# Mutants of a minibinder against a Rhodotorula YCII-related domain-containing protein

The target is a YCII-related domain-containing protein from Rhodotorula.

Target sequence: MSGPAHSAPAPYGPNVWDVPLPKPADEMKVFHGVLPDFKEGSKRMECRAAHIVYAKVAFQRGWIISGGAIFADEDSTEMVGSWILLRAESLKQARSLLEQDVYTTGGAWDPSQFELRPIAIAPLAQEGDGGSFAAYLESAKK

Starting binder sequence: MRRRVVQELEFEVDGDRYRARLYDDGEAVIRSADERYELYLKAFPGDTVIEKEMYNAVKADRSLRR

Here is the predicted structure of the unmutated complex.
Amino acid sequence: MSGPAHSAPAPYGPNVWDVPLPKPADEMKVFHGVLPDFKEGSKRMECRAAHIVYAKVAFQRGWIISGGAIFADEDSTEMVGSWILLRAESLKQARSLLEQDVYTTGGAWDPSQFELRPIAIAPLAQEGDGGSFAAYLESAKK
Amino acid sequence: MRRRVVQELEFEVDGDRYRARLYDDGEAVIRSADERYELYLKAFPGDTVIEKEMYNAVKADRSLRR
């Protein structure tokens, strides 16, 4: 006869992303993250829709710039983790926010495997005269 | 052309009945039985959804609407 099952936290509750940015978005530092799932027993499917609900707030408020799933290989749709671009005041804050995300609290992401780095995003999506990277590429053709 | 429903399920949250429909473009739409509540979720085309995931999404969304 087994004892009581260990109760895992529900993948819902207070949304860590549901607060304003502490500074204007262009004054925030930016971080890249690779956020693997647990190799065994990941709760990604169970948490996924709730994560999407909360992540919409993160996008709307400007915490998350972009992100998505990482596939096991180029021919697979098996998801094995997430990649993310996020704003934070520090690497420590970035880690703390991700550790409080429903994917972490709900048992999808394995926080012991998080890889976080401060980054700069090249302004490649800016269109028009003097777009910095597009103009750079055109000048390099000479 | 209208997008096609590829999965449908029903579930309850706190005594209220809901229906989730997954379309072939990867969007899931959750509606309450009285049609007063709607929740739209984007996922990847070709995925499936499970009841517990839909339950958790409604719980999460309702917690934001306080």
């Amino acid at each position: 006869m087994s004892g009581p099952a260990h109760s895992a936290p529900a993948p819902y509750g207070p949304n860590v992303w549901d607060v304003p940015l502490p500074k204007p978005a262009d004054e925030m530092k930016v971080f890249h993250g690779v956020l693997p799932d647990f190799k065994e027993g990941s709760k990604r499917m169970e948490c996924r829709a709730a994560h999407i609900v909360y992540a919409k707030v993160a996008f709307q408020r400007g915490w998350i710039i972009s992100g998505g799933a990482i596939f096991a290989d180029e021919d697979s749709t098996e998801m094995v983790g997430s990649w993310i671009l996020l704003r934070a005041e520090s690497l420590k804050q970035a880690r703390s926010l991700l550790e409080q995300d429903v994917y972490t609290t709900g048992g999808a992401w394995d926080p012991s495997q998080f890889e976080l780095r401060p980054i700069a995003i090249a302004p490649l999506a800016q269109e028009g005269d003097g777009g910095s990277f597009a103009a750079y590429l055109e000048s390099a053709k000479k | 052309m209208r997008r096609r429903v590829v999965q449908e399920l029903e579930f309850e949250v706190d005594g209220d009945r809901y229906r989730a429909r997954l379309y072939d473009d990867g969007e899931a739409v959750i509606r309450s039985a009285d049609e007063r509540y709607e929740l739209y979720l984007k996922a990847f085309p070709g995925d499936t959804v499970i009841e517990k995931e839909m339950y958790n999404a409604v719980k999460a969304d309702r917690s934001l609407r306080r």

All structures and effects on binding described here come from computational prediction, not from measurement.

Mutant 1. Asp16→Gln/Ile50→Ser is predicted to bind worse than the starting design. The binder's Asp16 lies on the second strand without a lasting target contact, while its loop residue Ile50 rests against target Met45. The mutant cannot be placed reliably on the target. Losing the hydrophobic contact to a small, polar serine is the likelier cause, though neither change is tested alone.

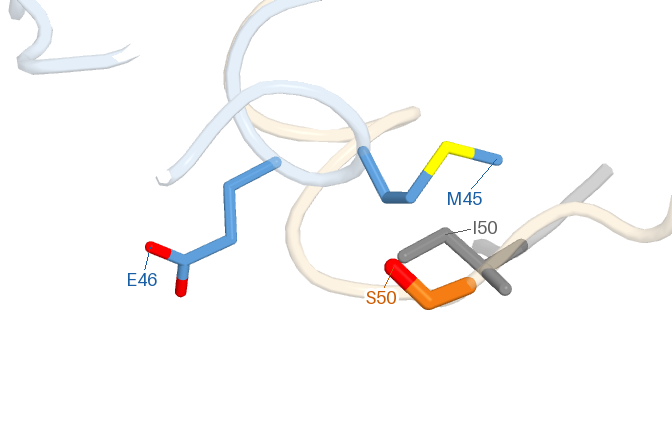
Ile50→Ser, with the old side chain in gray, the new one in orange and target Met45 and Glu46 in blue. Only one of the repeated predictions is pictured each time, with dashes for its possible hydrogen bonds; the discussion ignores those that don't recur across predictions.

Mutant 2. Phe44→Arg/Asp47→Glu is predicted to be strongly deleterious. In the starting binder's loop, Phe44 lies against target Ala69 and Met79, and Asp47 forms a salt bridge with target Arg48. No dependable complex emerges for the mutant. Arginine would bring a charge onto a nonpolar patch and glutamate would lengthen the acidic side chain, so either could contribute.

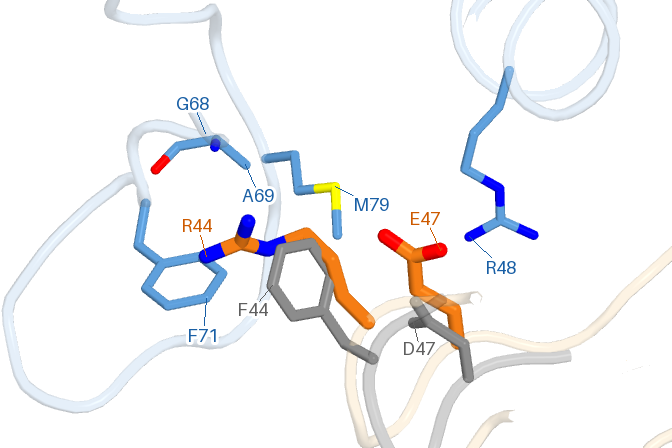
Phe44→Arg/Asp47→Glu, overlaid on the earlier design's pose, with target Arg48, Ala69 and Met79.

Mutant 3. With Ala60→Ile, the design is predicted to bind much worse. Ala60, on the binder's helix, fits against target Ala50, Val53 and Tyr54. The mutant's position on the target is uncertain, and a bulky, branched side chain probably does not fit where the methyl group sits.

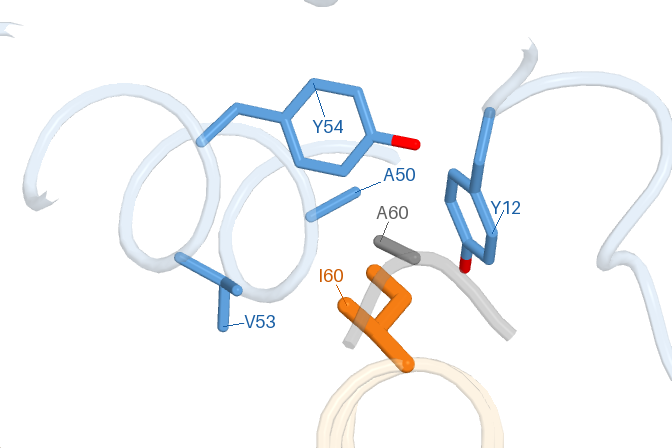
Ala60→Ile beside target Tyr12, Ala50, Val53 and Tyr54.

Mutant 4. Val49→Asp is predicted to be highly deleterious. Val49, in the binder's loop, only grazes target Arg48, and the mutant has no well-defined binding mode. So slight a contact does not explain the loss, but the result shows that an acid near a target arginine is not automatically helpful.

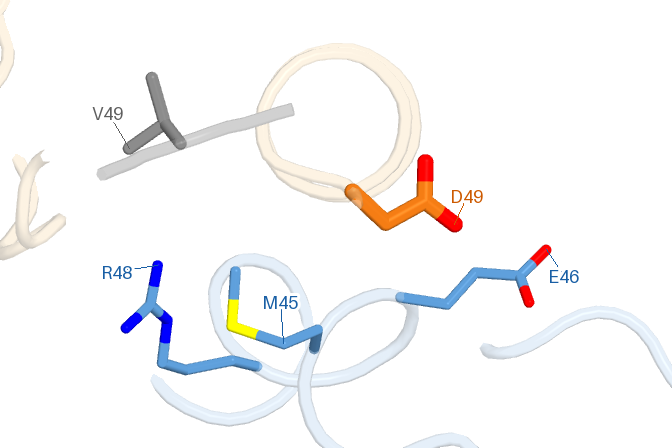
Val49→Asp, overlaid on the earlier design's pose, with target Met45, Glu46 and Arg48.

Mutant 5. Glu53→Asp/Asn56→His is predicted to bind far worse. On the binder's helix, Glu53 forms a salt bridge with target Arg48 and a hydrogen bond to the backbone of target Ala49. Binder Asn56 touches target Pro11 and Tyr12 and hydrogen-bonds to the backbone of target Glu46. The mutant gives no reliable complex, perhaps because aspartate falls short of its partners or histidine cannot reproduce the amide's geometry.

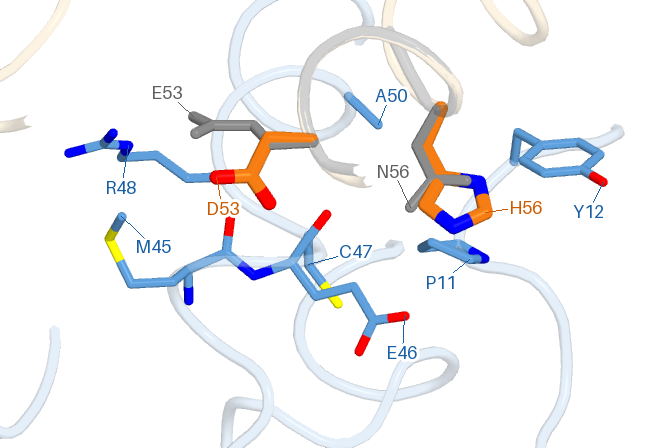
Glu53→Asp/Asn56→His, overlaid on the earlier design's pose, with target Pro11, Tyr12, Glu46 and Arg48.

Mutant 6. Ala43→Ile is predicted to bind much better than the starting design. Alanine at this binder loop position makes no consistent target contact, whereas isoleucine reaches target Arg48. The larger side chain probably covers the nonpolar part of an arginine that the binder already holds through polar contacts. This mutant becomes the best design so far.

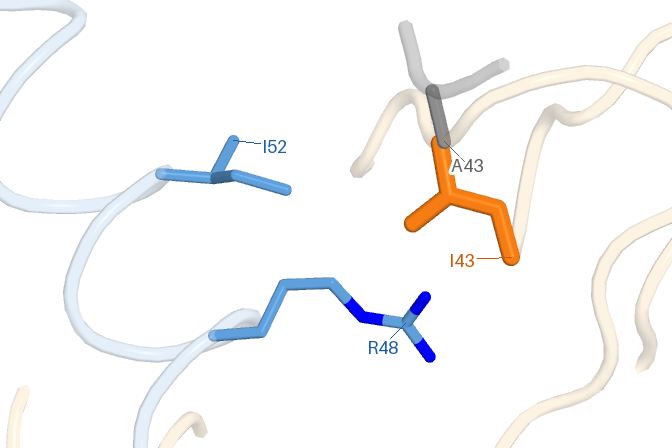
Ala43→Ile beside target Arg48 and Ile52.

Mutant 7. Ile43→Asp/Thr48→Trp is predicted to be strongly deleterious relative to the best design so far. Both binder loop residues engage target Arg48, Ile43 through packing and Thr48 through a backbone hydrogen bond. The mutant cannot be positioned with confidence. Aspartate presumably gives up the nonpolar contact, and the large tryptophan may distort the loop.

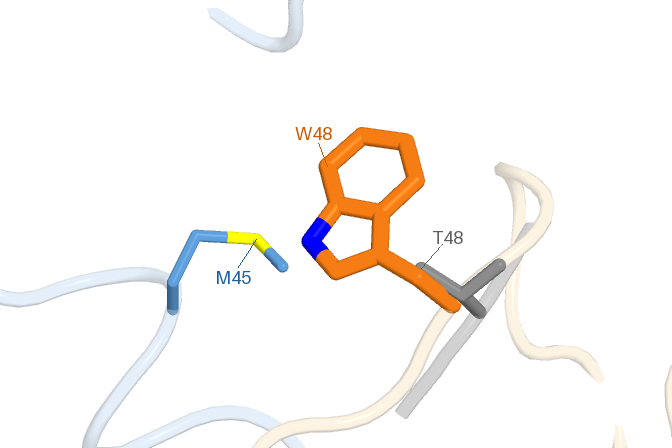
Thr48→Trp beside target Met45.

Mutant 8. Asp47→Gln/Val49→Ile is predicted to be beneficial. Binder Gln47 replaces the salt bridge to target Arg48 with a hydrogen bond, adds another to the backbone of target Thr77 and lies against target Met79. Binder Ile49 only brushes Arg48, as valine does, and a hydrogen bond from binder Asn56 to target Tyr12 is lost. The new contacts suggest that glutamine's longer reach helps, but the two changes are not separated. Both join Ile43 in the best design so far.

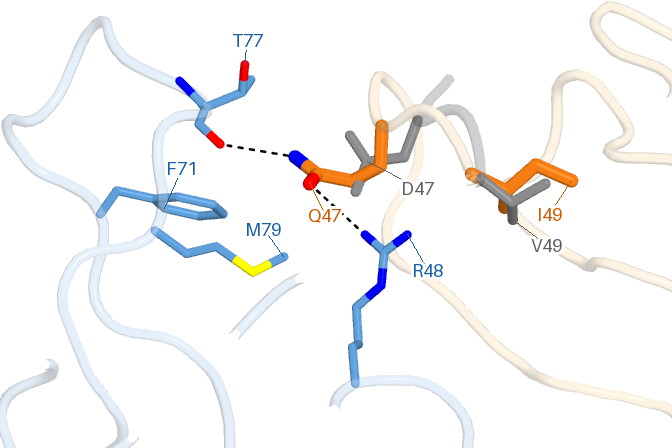
Asp47→Gln/Val49→Ile with target Arg48, Phe71, Thr77 and Met79.

Mutant 9. Ala57→Leu is predicted to bind far worse. Ala57 sits on the binder's helix directly against target Ala49, and the mutant finds no convincing placement. Two facing alanines let helices approach closely, so leucine probably forces them apart.

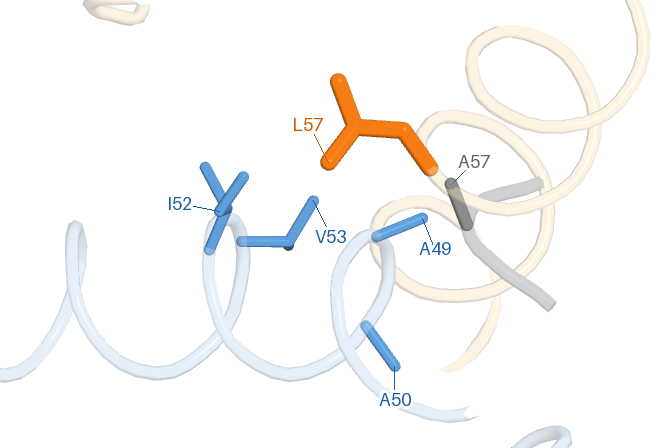
Ala57→Leu beside target Ala49, Ala50, Ile52 and Val53.

Mutant 10. The single change Thr48→Leu is predicted to be highly deleterious. Binder Thr48 hydrogen-bonds to target Arg48 through its backbone, which leucine could in principle also do, yet no reliable complex results. The contact alone does not explain this; a small polar side chain may help the loop hold its shape.

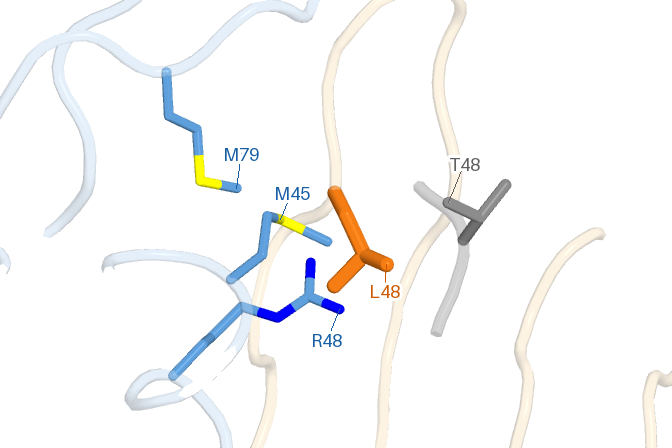
Thr48→Leu, overlaid on the earlier design's pose, with target Met45, Arg48 and Met79.

Mutant 11. With Asn56→Val, the design is predicted to bind much worse. The binder's asparagine lies against target Pro11 and Tyr12 and hydrogen-bonds to the backbone of target Glu46. The mutant's binding mode is unresolved, but valine cannot make that bond and is also a poor helix former, either of which could matter.

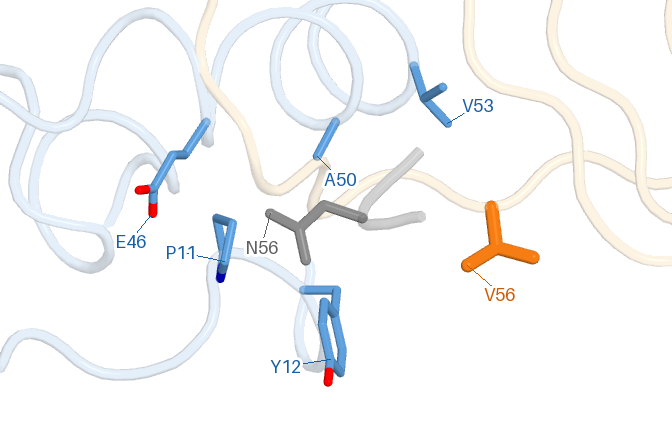
Asn56→Val, overlaid on the earlier design's pose, with target Pro11, Tyr12 and Glu46.

Mutant 12. Gln47→His/Leu64→Ala is predicted to be strongly deleterious. Binder His47 keeps the contacts with target Thr77 and Met79 but loses the hydrogen bond to target Arg48. Just past the binder's helix, Leu64 covers target Tyr54 and Val57, which alanine no longer reaches. Binder Ser63 also loses its hydrogen bond to Tyr54. These losses apparently outweigh new packing of binder Phe44 on target Thr77 and binder Asp61 on target Val53.

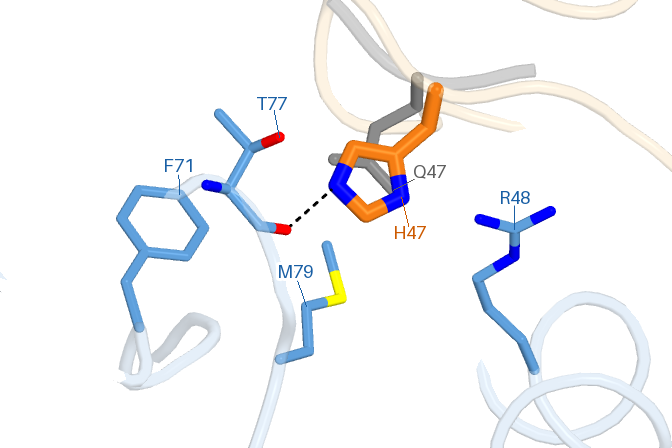
Gln47→His with target Arg48, Phe71, Thr77 and Met79.

Mutant 13. Thr48→Asp/Leu64→Val is predicted to bind worse. Binder Asp48 keeps the backbone hydrogen bond to target Arg48, but neighboring Gln47 loses its own bond to that arginine. The shorter Val64 still touches target Tyr54 but not Val57, while binder Phe44 and Asp61 gain contacts with target Gly68 and Val53, respectively. The loss is milder than with Thr48→Leu, which suggests that the loop copes better with a small polar residue.

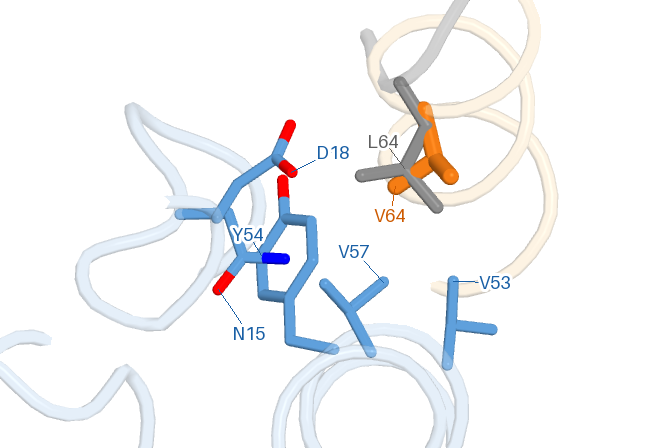
Leu64→Val beside target Val53, Tyr54 and Val57.

Mutant 14. Ile43→Gln is predicted to be highly deleterious. It removes the binder isoleucine that rests on target Arg48, and leaves no trustworthy complex. Since alanine and glutamine both fare much worse than isoleucine, the position seems to need nonpolar bulk rather than length alone.

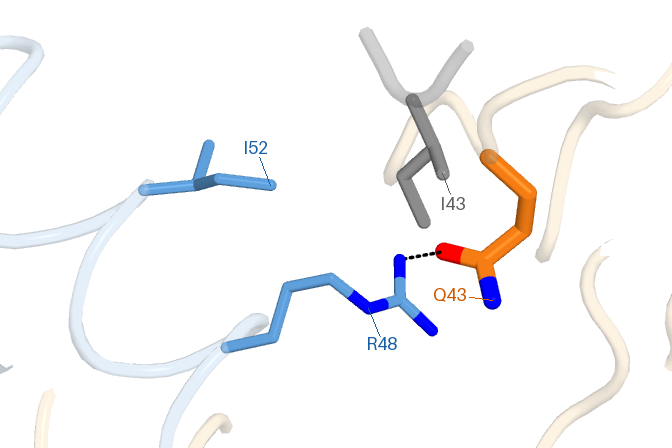
Ile43→Gln beside target Arg48 and Ile52.

Mutant 15. Glu53→His is predicted to bind far worse. Binder Glu53 nestles among target Met45, Glu46, Arg48 and Ala49, pairing with the arginine's charge and hydrogen-bonding to the alanine's backbone. The mutant has no clear placement. A mostly neutral ring is unlikely to replace a carboxylate in both roles.

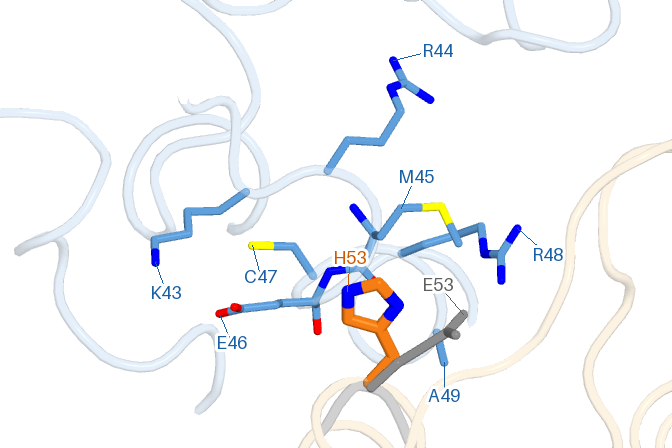
Glu53→His, overlaid on the earlier design's pose, with target Met45, Glu46, Arg48 and Ala49.

Mutant 16. Ala60→Gly is predicted to be strongly deleterious. Glycine removes the binder methyl group that meets target Ala50, Val53 and Tyr54, and may also loosen the helix. The resulting complex is too uncertain to interpret. With isoleucine also unfavorable, this site appears closely matched to alanine.

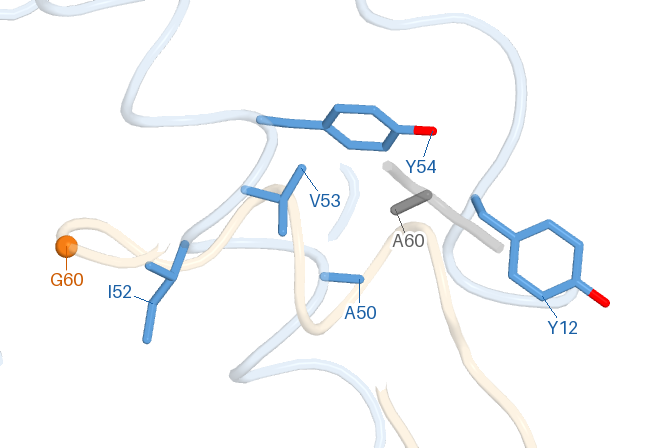
Ala60→Gly, overlaid on the earlier design's pose, with target Ala50, Val53 and Tyr54.

Mutant 17. Ala28→Leu/Tyr40→Glu is predicted to bind better. Position 28, on the binder's third strand, has no persistent target contact with either residue. On the fourth strand, Glu40 makes a backbone hydrogen bond to target Lys56, which Tyr40 makes in the starting design but not steadily in the best design so far. Binder Leu41 also gains contact with target Val53. The strand may settle more closely against the target, though neither change can be credited alone. Both are kept.

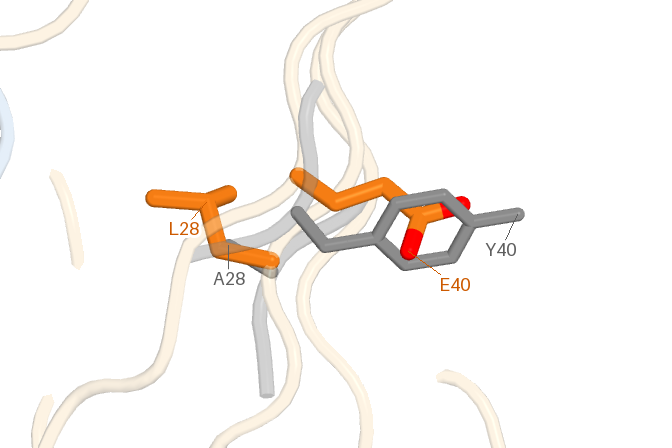
Ala28→Leu/Tyr40→Glu, with no target residue near enough to be shown.

The best design overall is mutant 17, which carries Ala28→Leu/Tyr40→Glu/Ala43→Ile/Asp47→Gln/Val49→Ile. It is predicted to bind far better than the starting design, and its interface is modelled with confidence.

Final binder sequence: MRRRVVQELEFEVDGDRYRARLYDDGELVIRSADERYELELKIFPGQTIIEKEMYNAVKADRSLRR

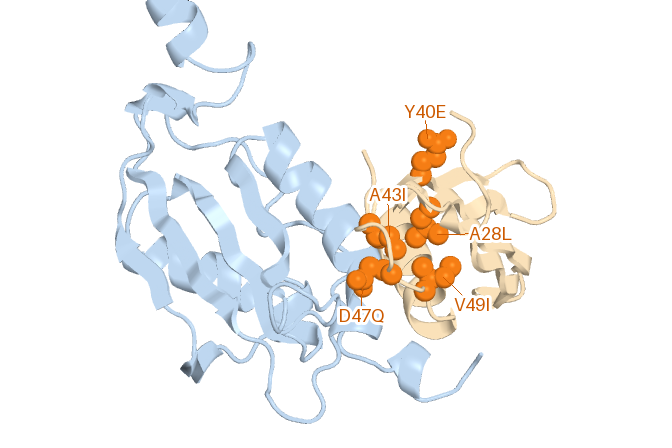
The final complex, with the target in pale blue, the binder in pale orange and the side chains that differ from the start as orange spheres.

The predictions favor a binder that surrounds target Arg48 with nonpolar bulk from Ile43, a carboxylate from Glu53 and hydrogen bonds from Gln47 and the backbone of Thr48. Along the binder's helix, they favor asparagine at 56 for its bond to the target backbone, and alanine at 57 and 60, where the helices meet closely. Hydrophobic side chains at binder positions 44, 50 and 64 also appear useful, covering target Met79, Met45 and the Tyr54 and Val57 patch, although that evidence comes only from paired changes. The same caution applies to Leu28, Glu40, Gln47 and Ile49.

In the binder, the predictions argue against bulky residues at 57 or 60, glycine at 60, polar residues at 43, large hydrophobic residues at 48, aspartate at 49, and replacing Glu53 or Asn56.